The target is a YdhG-like domain-containing protein from the Terrabacteria group, and the sequence here may be just one domain of it. Its site spans several strands, the neighbouring loops and the edge of a helix.

Target sequence: MEKYNSFEEYIKPQSQRGREMLIELRSLILEAAPNVIESMGYGSPAFDLIPNAKLNDKIMLGGFKNHVSFYPHKDTIKVFKEELIPYKVLESTIQFSYKKDIPKDLVKRMVIHRFNKVNQK

Starting design, an 85-residue minibinder: DEELVRRMERIIRRLSFAGKIRALRMIKARVERLQAEIRRLGDGDGEERRRLERQLDMAEHLEAMAEFIVMTDLGRRQDEEEDEQ

This is the structural model for those sequences.
Amino acid sequence: MEKYNSFEEYIKPQSQRGREMLIELRSLILEAAPNVIESMGYGSPAFDLIPNAKLNDKIMLGGFKNHVSFYPHKDTIKVFKEELIPYKVLESTIQFSYKKDIPKDLVKRMVIHRFNKVNQK
Amino acid sequence: DEELVRRMERIIRRLSFAGKIRALRMIKARVERLQAEIRRLGDGDGEERRRLERQLDMAEHLEAMAEFIVMTDLGRRQDEEEDEQ
């Protein structure tokens, strides 16, 4: 398994479309939750929702040949299930095909939801 | 703690796709059992409840890791299917 130490290293071998979409998703995450800390989780880009986050408290991204994956957590996916109908969704993963645009507002609302869920105390 | 997670990651990554799915199901079942046991104890803040909560936290961490491994494998498989169309 390749180990990448940064977002920039991770996206370098991605296709042009993959890099564009990963960069856009990174921007949306940072806009929606400016207090997250960028990190890596199991060789993939991660956004720590709390200091010293374990994997369950990270939002993750992944680049693939024909899509990018957005990992906002299963709890958030359940909340937004009706709005996610147009996308390929698994229990903890949303896949954004390179053939479609990223739903910017929806992504930001999911990030806000997940950030608030983890930080409710 | 981290050593257990790394060891489990290594084991799960070596499994077939079907094996990965089965491992994830086993971890999910353990999460459910721990949750049920905590519910039976009720609202007390006893040492037993805290012990079970630590076990649940670890099981949930393992679940997140196993889900990530399964989902990345699925992502590659779905790319292969899309390319054949």

The binder meets the site mainly through helix 3. All structures and outcomes are computed, so every statement about binding is a prediction from a modeled interface. Each variant changes one binder residue in the baseline, the best design so far.

## Variant 1: E67S

E67S, in helix 3, scores above the starting design. The glutamate only grazes target K74, whereas serine hydrogen-bonds to target S92. Binder D79 also gains a hydrogen bond to target N66. A small, neutral hydroxyl probably suits this spot near the target's acidic E91 better than a carboxylate. S67 enters the baseline.

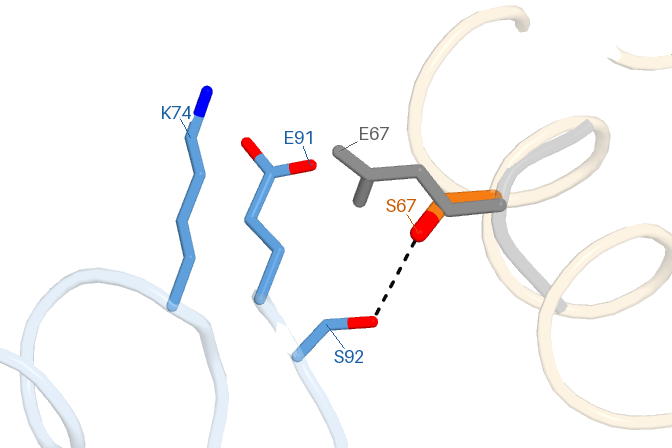
E67S near target K74, E91 and S92, with the old side chain gray, the new one orange and target residues blue. Each close-up shows one of several predicted models, with close polar atoms joined by dashes; the description keeps to bonds found in a majority of the models.

## Variant 2: L74Y

L74Y, in helix 3, scores level with the baseline. Tyrosine keeps the leucine's packing against target L90 and adds a hydrogen bond to target K88, but binder D79 loses hydrogen bonds to target N66. Gain and loss may cancel, and L74 stays.

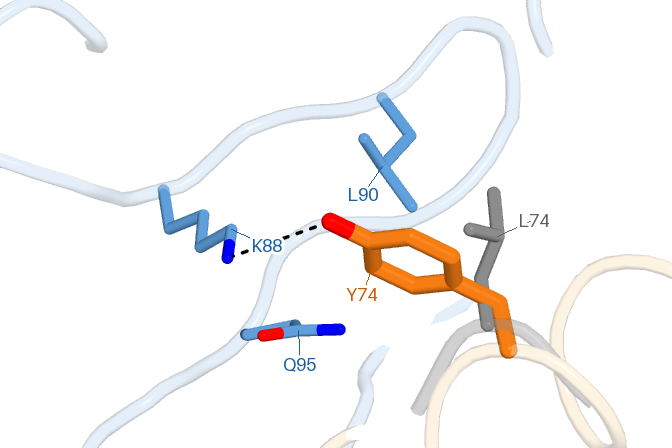
L74Y with target K88, L90 and Q95.

## Variant 3: V5I

The predicted effect of V5I, in helix 1, is neutral. Both side chains merely brush target Y42, so the extra carbon finds little to do. A hydrogen bond from binder D79 to target N66 drops out without evident cost. V5 stays.

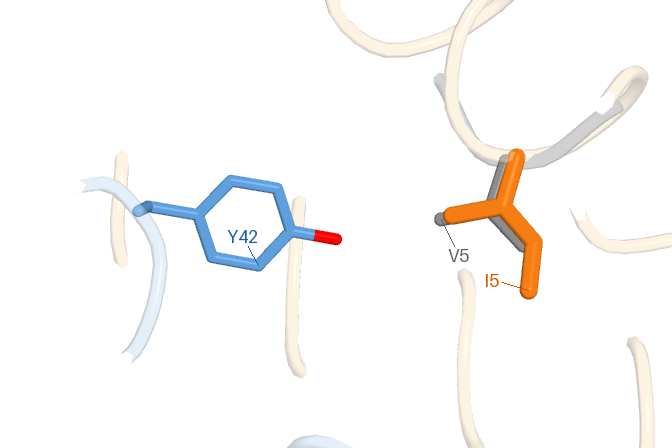
V5I beside target Y42.

## Variant 4: L74V

L74V makes no appreciable difference to the prediction. The shorter valine still rests against target L90. Since leucine, tyrosine and valine fare alike, this contact appears to accept nonpolar surface of various sizes. The baseline keeps leucine.

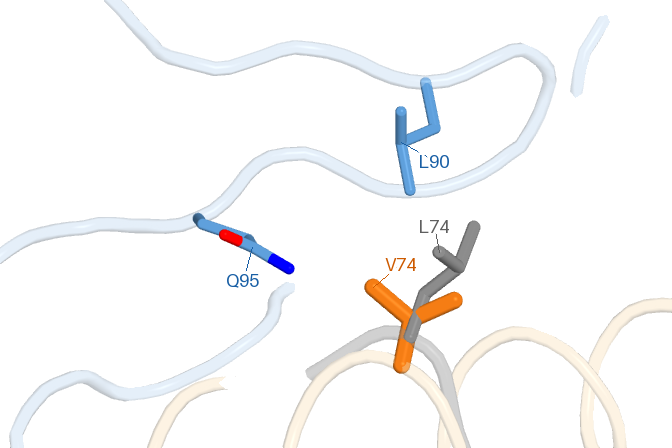
L74V with target L90 and Q95.

## Variant 5: E63D

E63D, in helix 3, scores below the baseline. The glutamate forms a salt bridge with target K74, despite lying near the like charge of target E91. Aspartate keeps the charge but is one carbon shorter, and may not reach the lysine as well. The variant has no reliable modeled pose to confirm this, and E63 is retained.

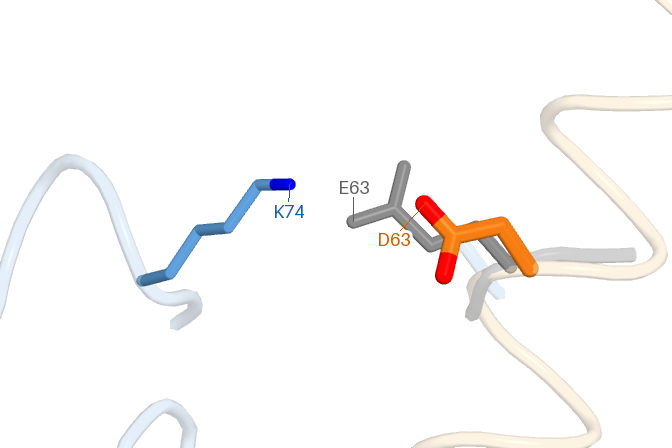
E63D near target K74.

## Variant 6: D79F

For D79F, late in helix 3, the predicted effect is strongly negative. The aspartate nestles against target K65 and N66, hydrogen-bonding to the backbone of both and making a further bond to N66. A phenyl ring can form none of these bonds, which is the likely cost, though the variant's placement is uncertain. D79 stays.

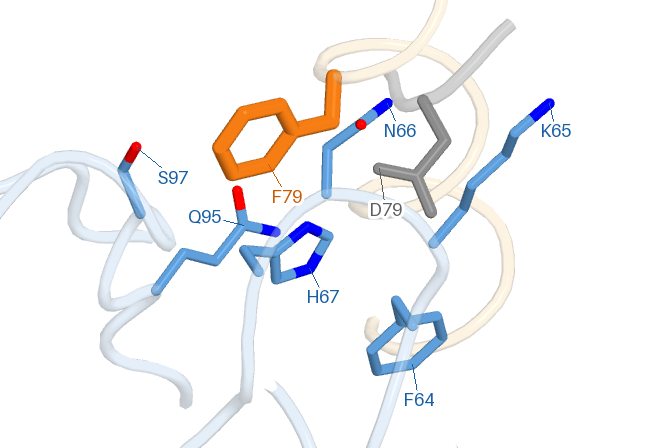
D79F laid onto the earlier design's pose, near target F64, K65, N66 and H67.

## Variant 7: K28Y

With K28Y, in helix 2, the design scores below the baseline. The lysine sits near a like charge, target K74, but also forms a salt bridge with target E91. Tyrosine removes both interactions, and the model no longer settles on a trustworthy pose. The salt bridge may be worth more than the repulsion costs, or the ring may fit poorly. K28 remains.

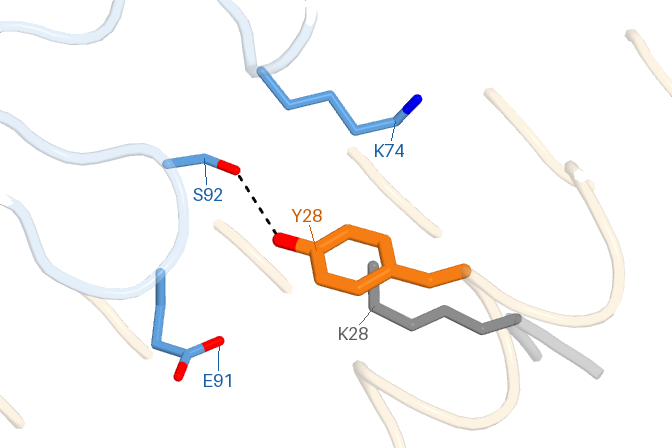
K28Y with target K74, E91 and S92.

## Variant 8: D79L

D79L scores far below the baseline, again without a dependable pose. Leucine is close to aspartate in shape but offers no oxygens to the target's K65 and N66 loop. Taken with the phenylalanine result, this points to lost polar bonding more than to bulk alone. The aspartate is kept.

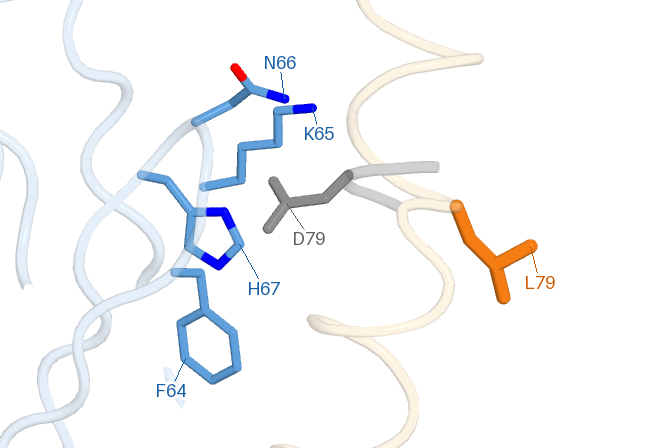
D79L laid onto the earlier design's pose, near target F64, K65, N66 and H67.

## Variant 9: F68A

The predicted effect of F68A, in the middle of helix 3, is large and negative. The phenylalanine lies against target Y42, M60 and Y71, a patch of aromatic and nonpolar side chains. Alanine's methyl group would presumably leave that patch unfilled, although the variant cannot be placed with confidence. F68 stays.

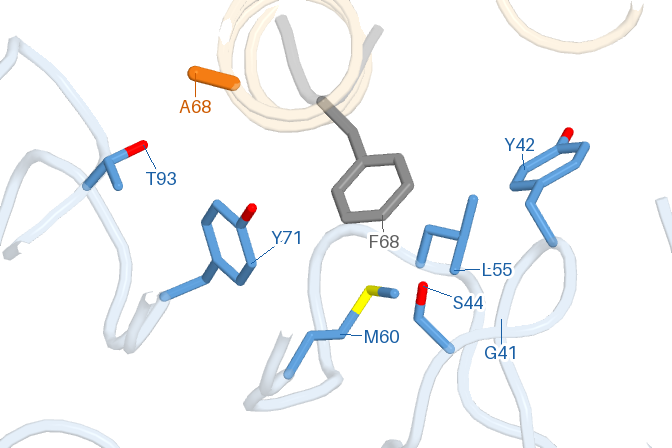
F68A with target Y42, L55, M60 and Y71.

## Variant 10: H61E

H61E, in helix 3, has a positive predicted effect. Histidine contacts only target K54. Glutamate packs against both K54 and L55 and hydrogen-bonds to the backbone of target L55 and N56. A carboxylate is a good acceptor for a loop's exposed NH groups, and the nearby lysine may favor its charge. E61 is carried forward.

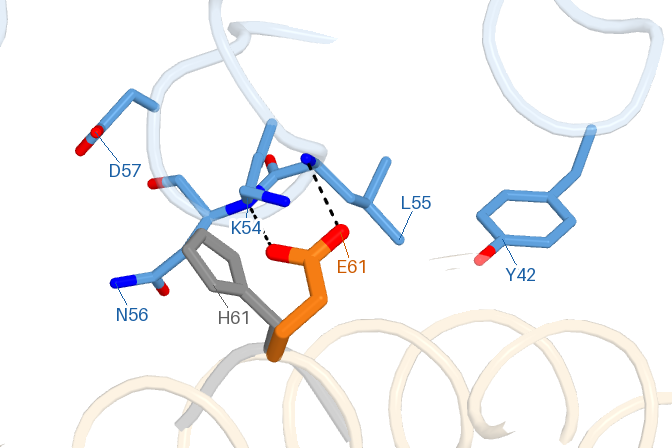
H61E with target K54, L55 and N56.

## Variant 11: E61M

E61M scores below the new baseline. Methionine still touches target K54 but gives up the L55 packing and both backbone hydrogen bonds, leaving the same contact histidine had. A long, flexible side chain is apparently not enough here without the acidic tip. E61 stays.

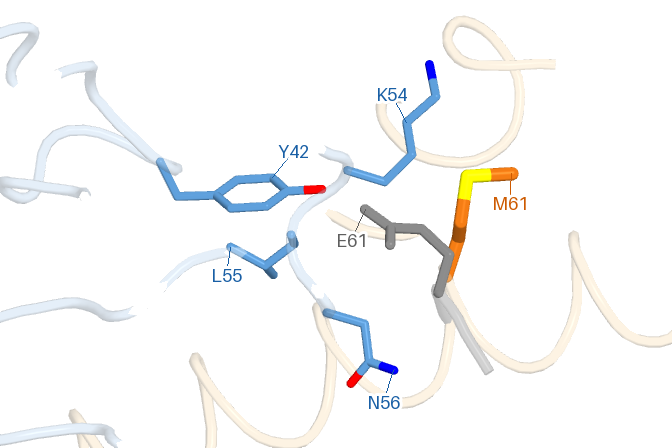
E61M with target K54, L55 and N56.

## Variant 12: M71E

M71E, in helix 3, scores far above the baseline. Methionine packs against target L90 and T93. Glutamate keeps the L90 contact, packs against target S92, and hydrogen-bonds to the backbone of S92 and T93 as well as to the T93 side chain.

There are costs: the new charge lies near target E91, binder S67 loses its bond to S92, and binder E61 and A64 lose contacts with target N56. Anchoring a carboxylate in this loop seems to outweigh them all. E71 joins the baseline.

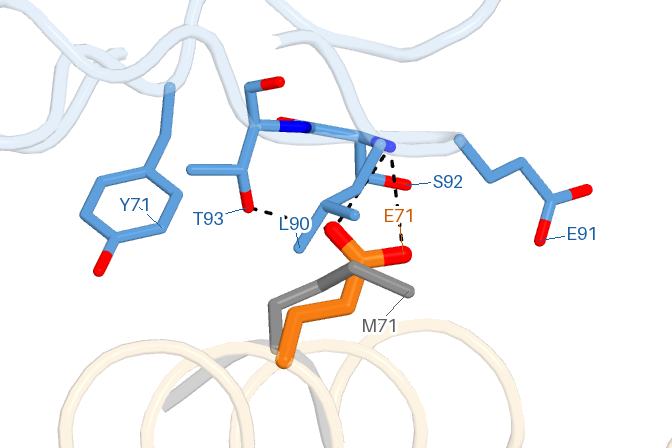
M71E with target L90, E91, S92 and T93.

## Variant 13: E9G

E9G, in helix 1, scores about the same as the baseline. The glutamate leans on target Y42, while glycine makes no lasting contact. Binder R13 now packs against Y42, perhaps compensating, and binder E61 and A64 regain their contacts with target N56. E9 is kept.

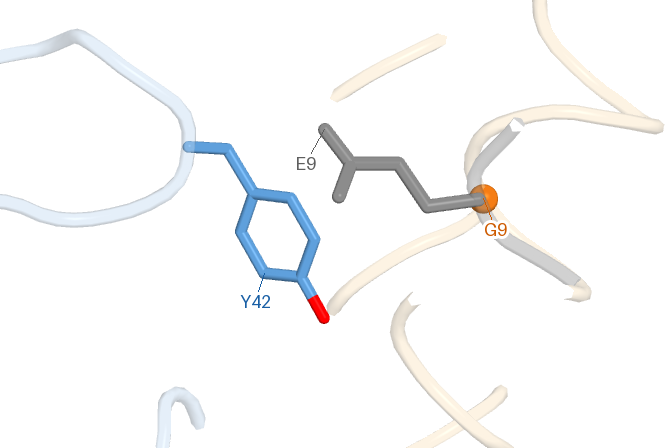
E9G beside target Y42.

## Variant 14: R13L

R13L, also in helix 1, leaves the prediction essentially unchanged. Arginine's hydrogen bond to the backbone of target Y42 gives way to leucine packing against target M1, and the same N56 contacts return. The arginine's bond looks replaceable, but with no gain R13 stays.

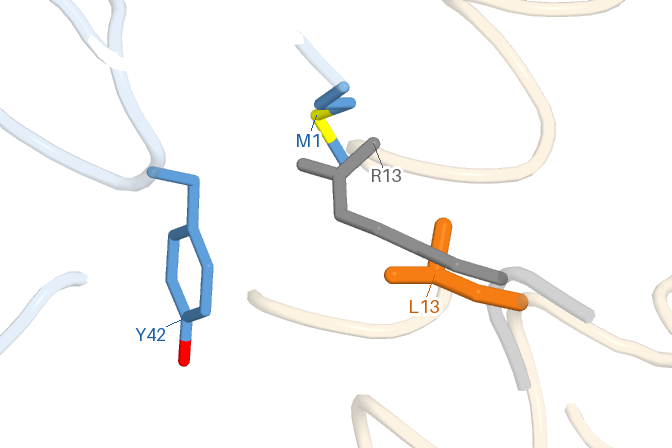
R13L with target M1 and Y42.

## Variant 15: G75S

For G75S, in helix 3, the predicted effect is neutral. Glycine makes only glancing contact with target F64, H67 and Q95. Serine packs against F64 and hydrogen-bonds to Q95. The contacts do not explain why these additions bring no benefit. G75 remains.

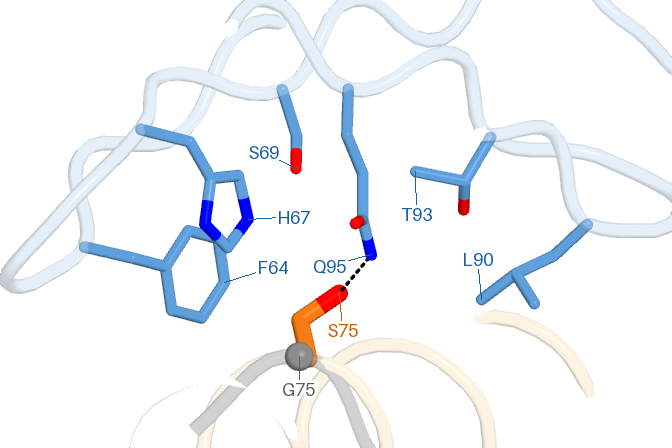
G75S with target F64, H67 and Q95.

## Variant 16: F68Y

F68Y scores on a par with the baseline. Tyrosine preserves the packing against target Y42, M60 and Y71, and its hydroxyl bonds to target S44. The N56 contacts return, and binder E71 adds a bond to the backbone of target E91. Set beside the alanine result, this suggests that the ring is what counts and the hydroxyl is optional. F68 stays.

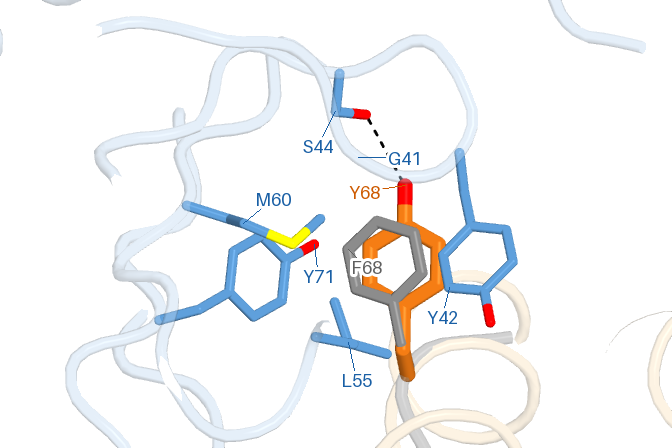
F68Y with target Y42, S44, M60 and Y71.

## Variant 17: M65A

M65A, in helix 3, scores neither above nor below the baseline. Alanine still touches target Y42, so methionine's length seems unnecessary. The contacts with target N56 and the E91 backbone appear here too, again with no net gain. M65 is kept.

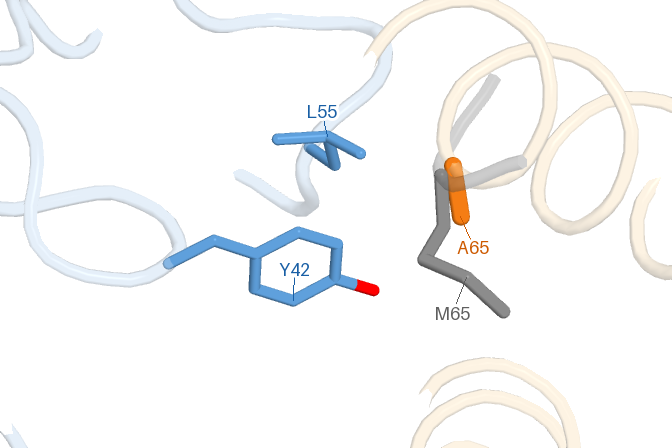
M65A with target Y42 and L55.

## The resulting design

The best design is E67S+H61E+M71E. It scores far above the start, and its predicted interface is confident.

Final sequence: DEELVRRMERIIRRLSFAGKIRALRMIKARVERLQAEIRRLGDGDGEERRRLERQLDMAEELEAMASFIVETDLGRRQDEEEDEQ

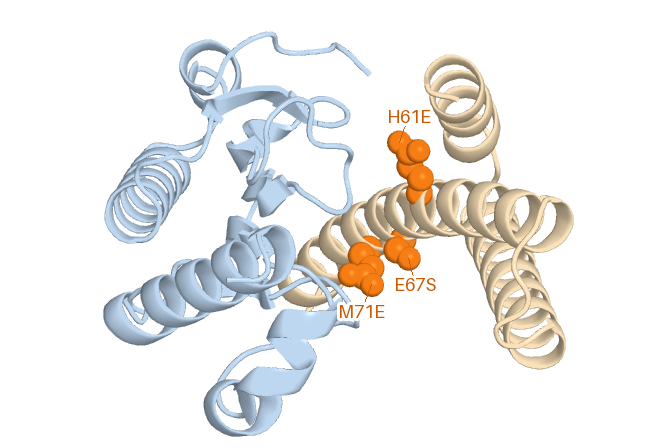
The whole final complex, with the target pale blue, the binder pale orange and the side chains that differ from the start as orange spheres.

## What this target wants

The predictions favor a helix with an aromatic ring at binder position 68, against target Y42, M60 and Y71, flanked by carboxylates that meet target loops. Glutamate at 71 bonds to the backbone of S92 and T93, and aspartate at 79 to that of K65 and N66. Glutamate is also preferred at 61, by target K54, although its backbone bonds come and go between models and are not seen in the final one.

Around target K74 and E91, the predictions favor keeping binder E63 and K28 for their salt bridges. Serine is preferred to glutamate at binder 67, though its bond to target S92 disappears once E71 is present.

The changes to avoid are hydrophobic replacements at binder 61 or 79, removing the ring at 68, shortening the acid at 63 and trading the lysine at 28 for tyrosine. Binder positions 5, 9, 13, 65, 74 and 75 tolerate the changes tried, and an extra hydrogen bond at 68, 74 or 75 brings no predicted gain.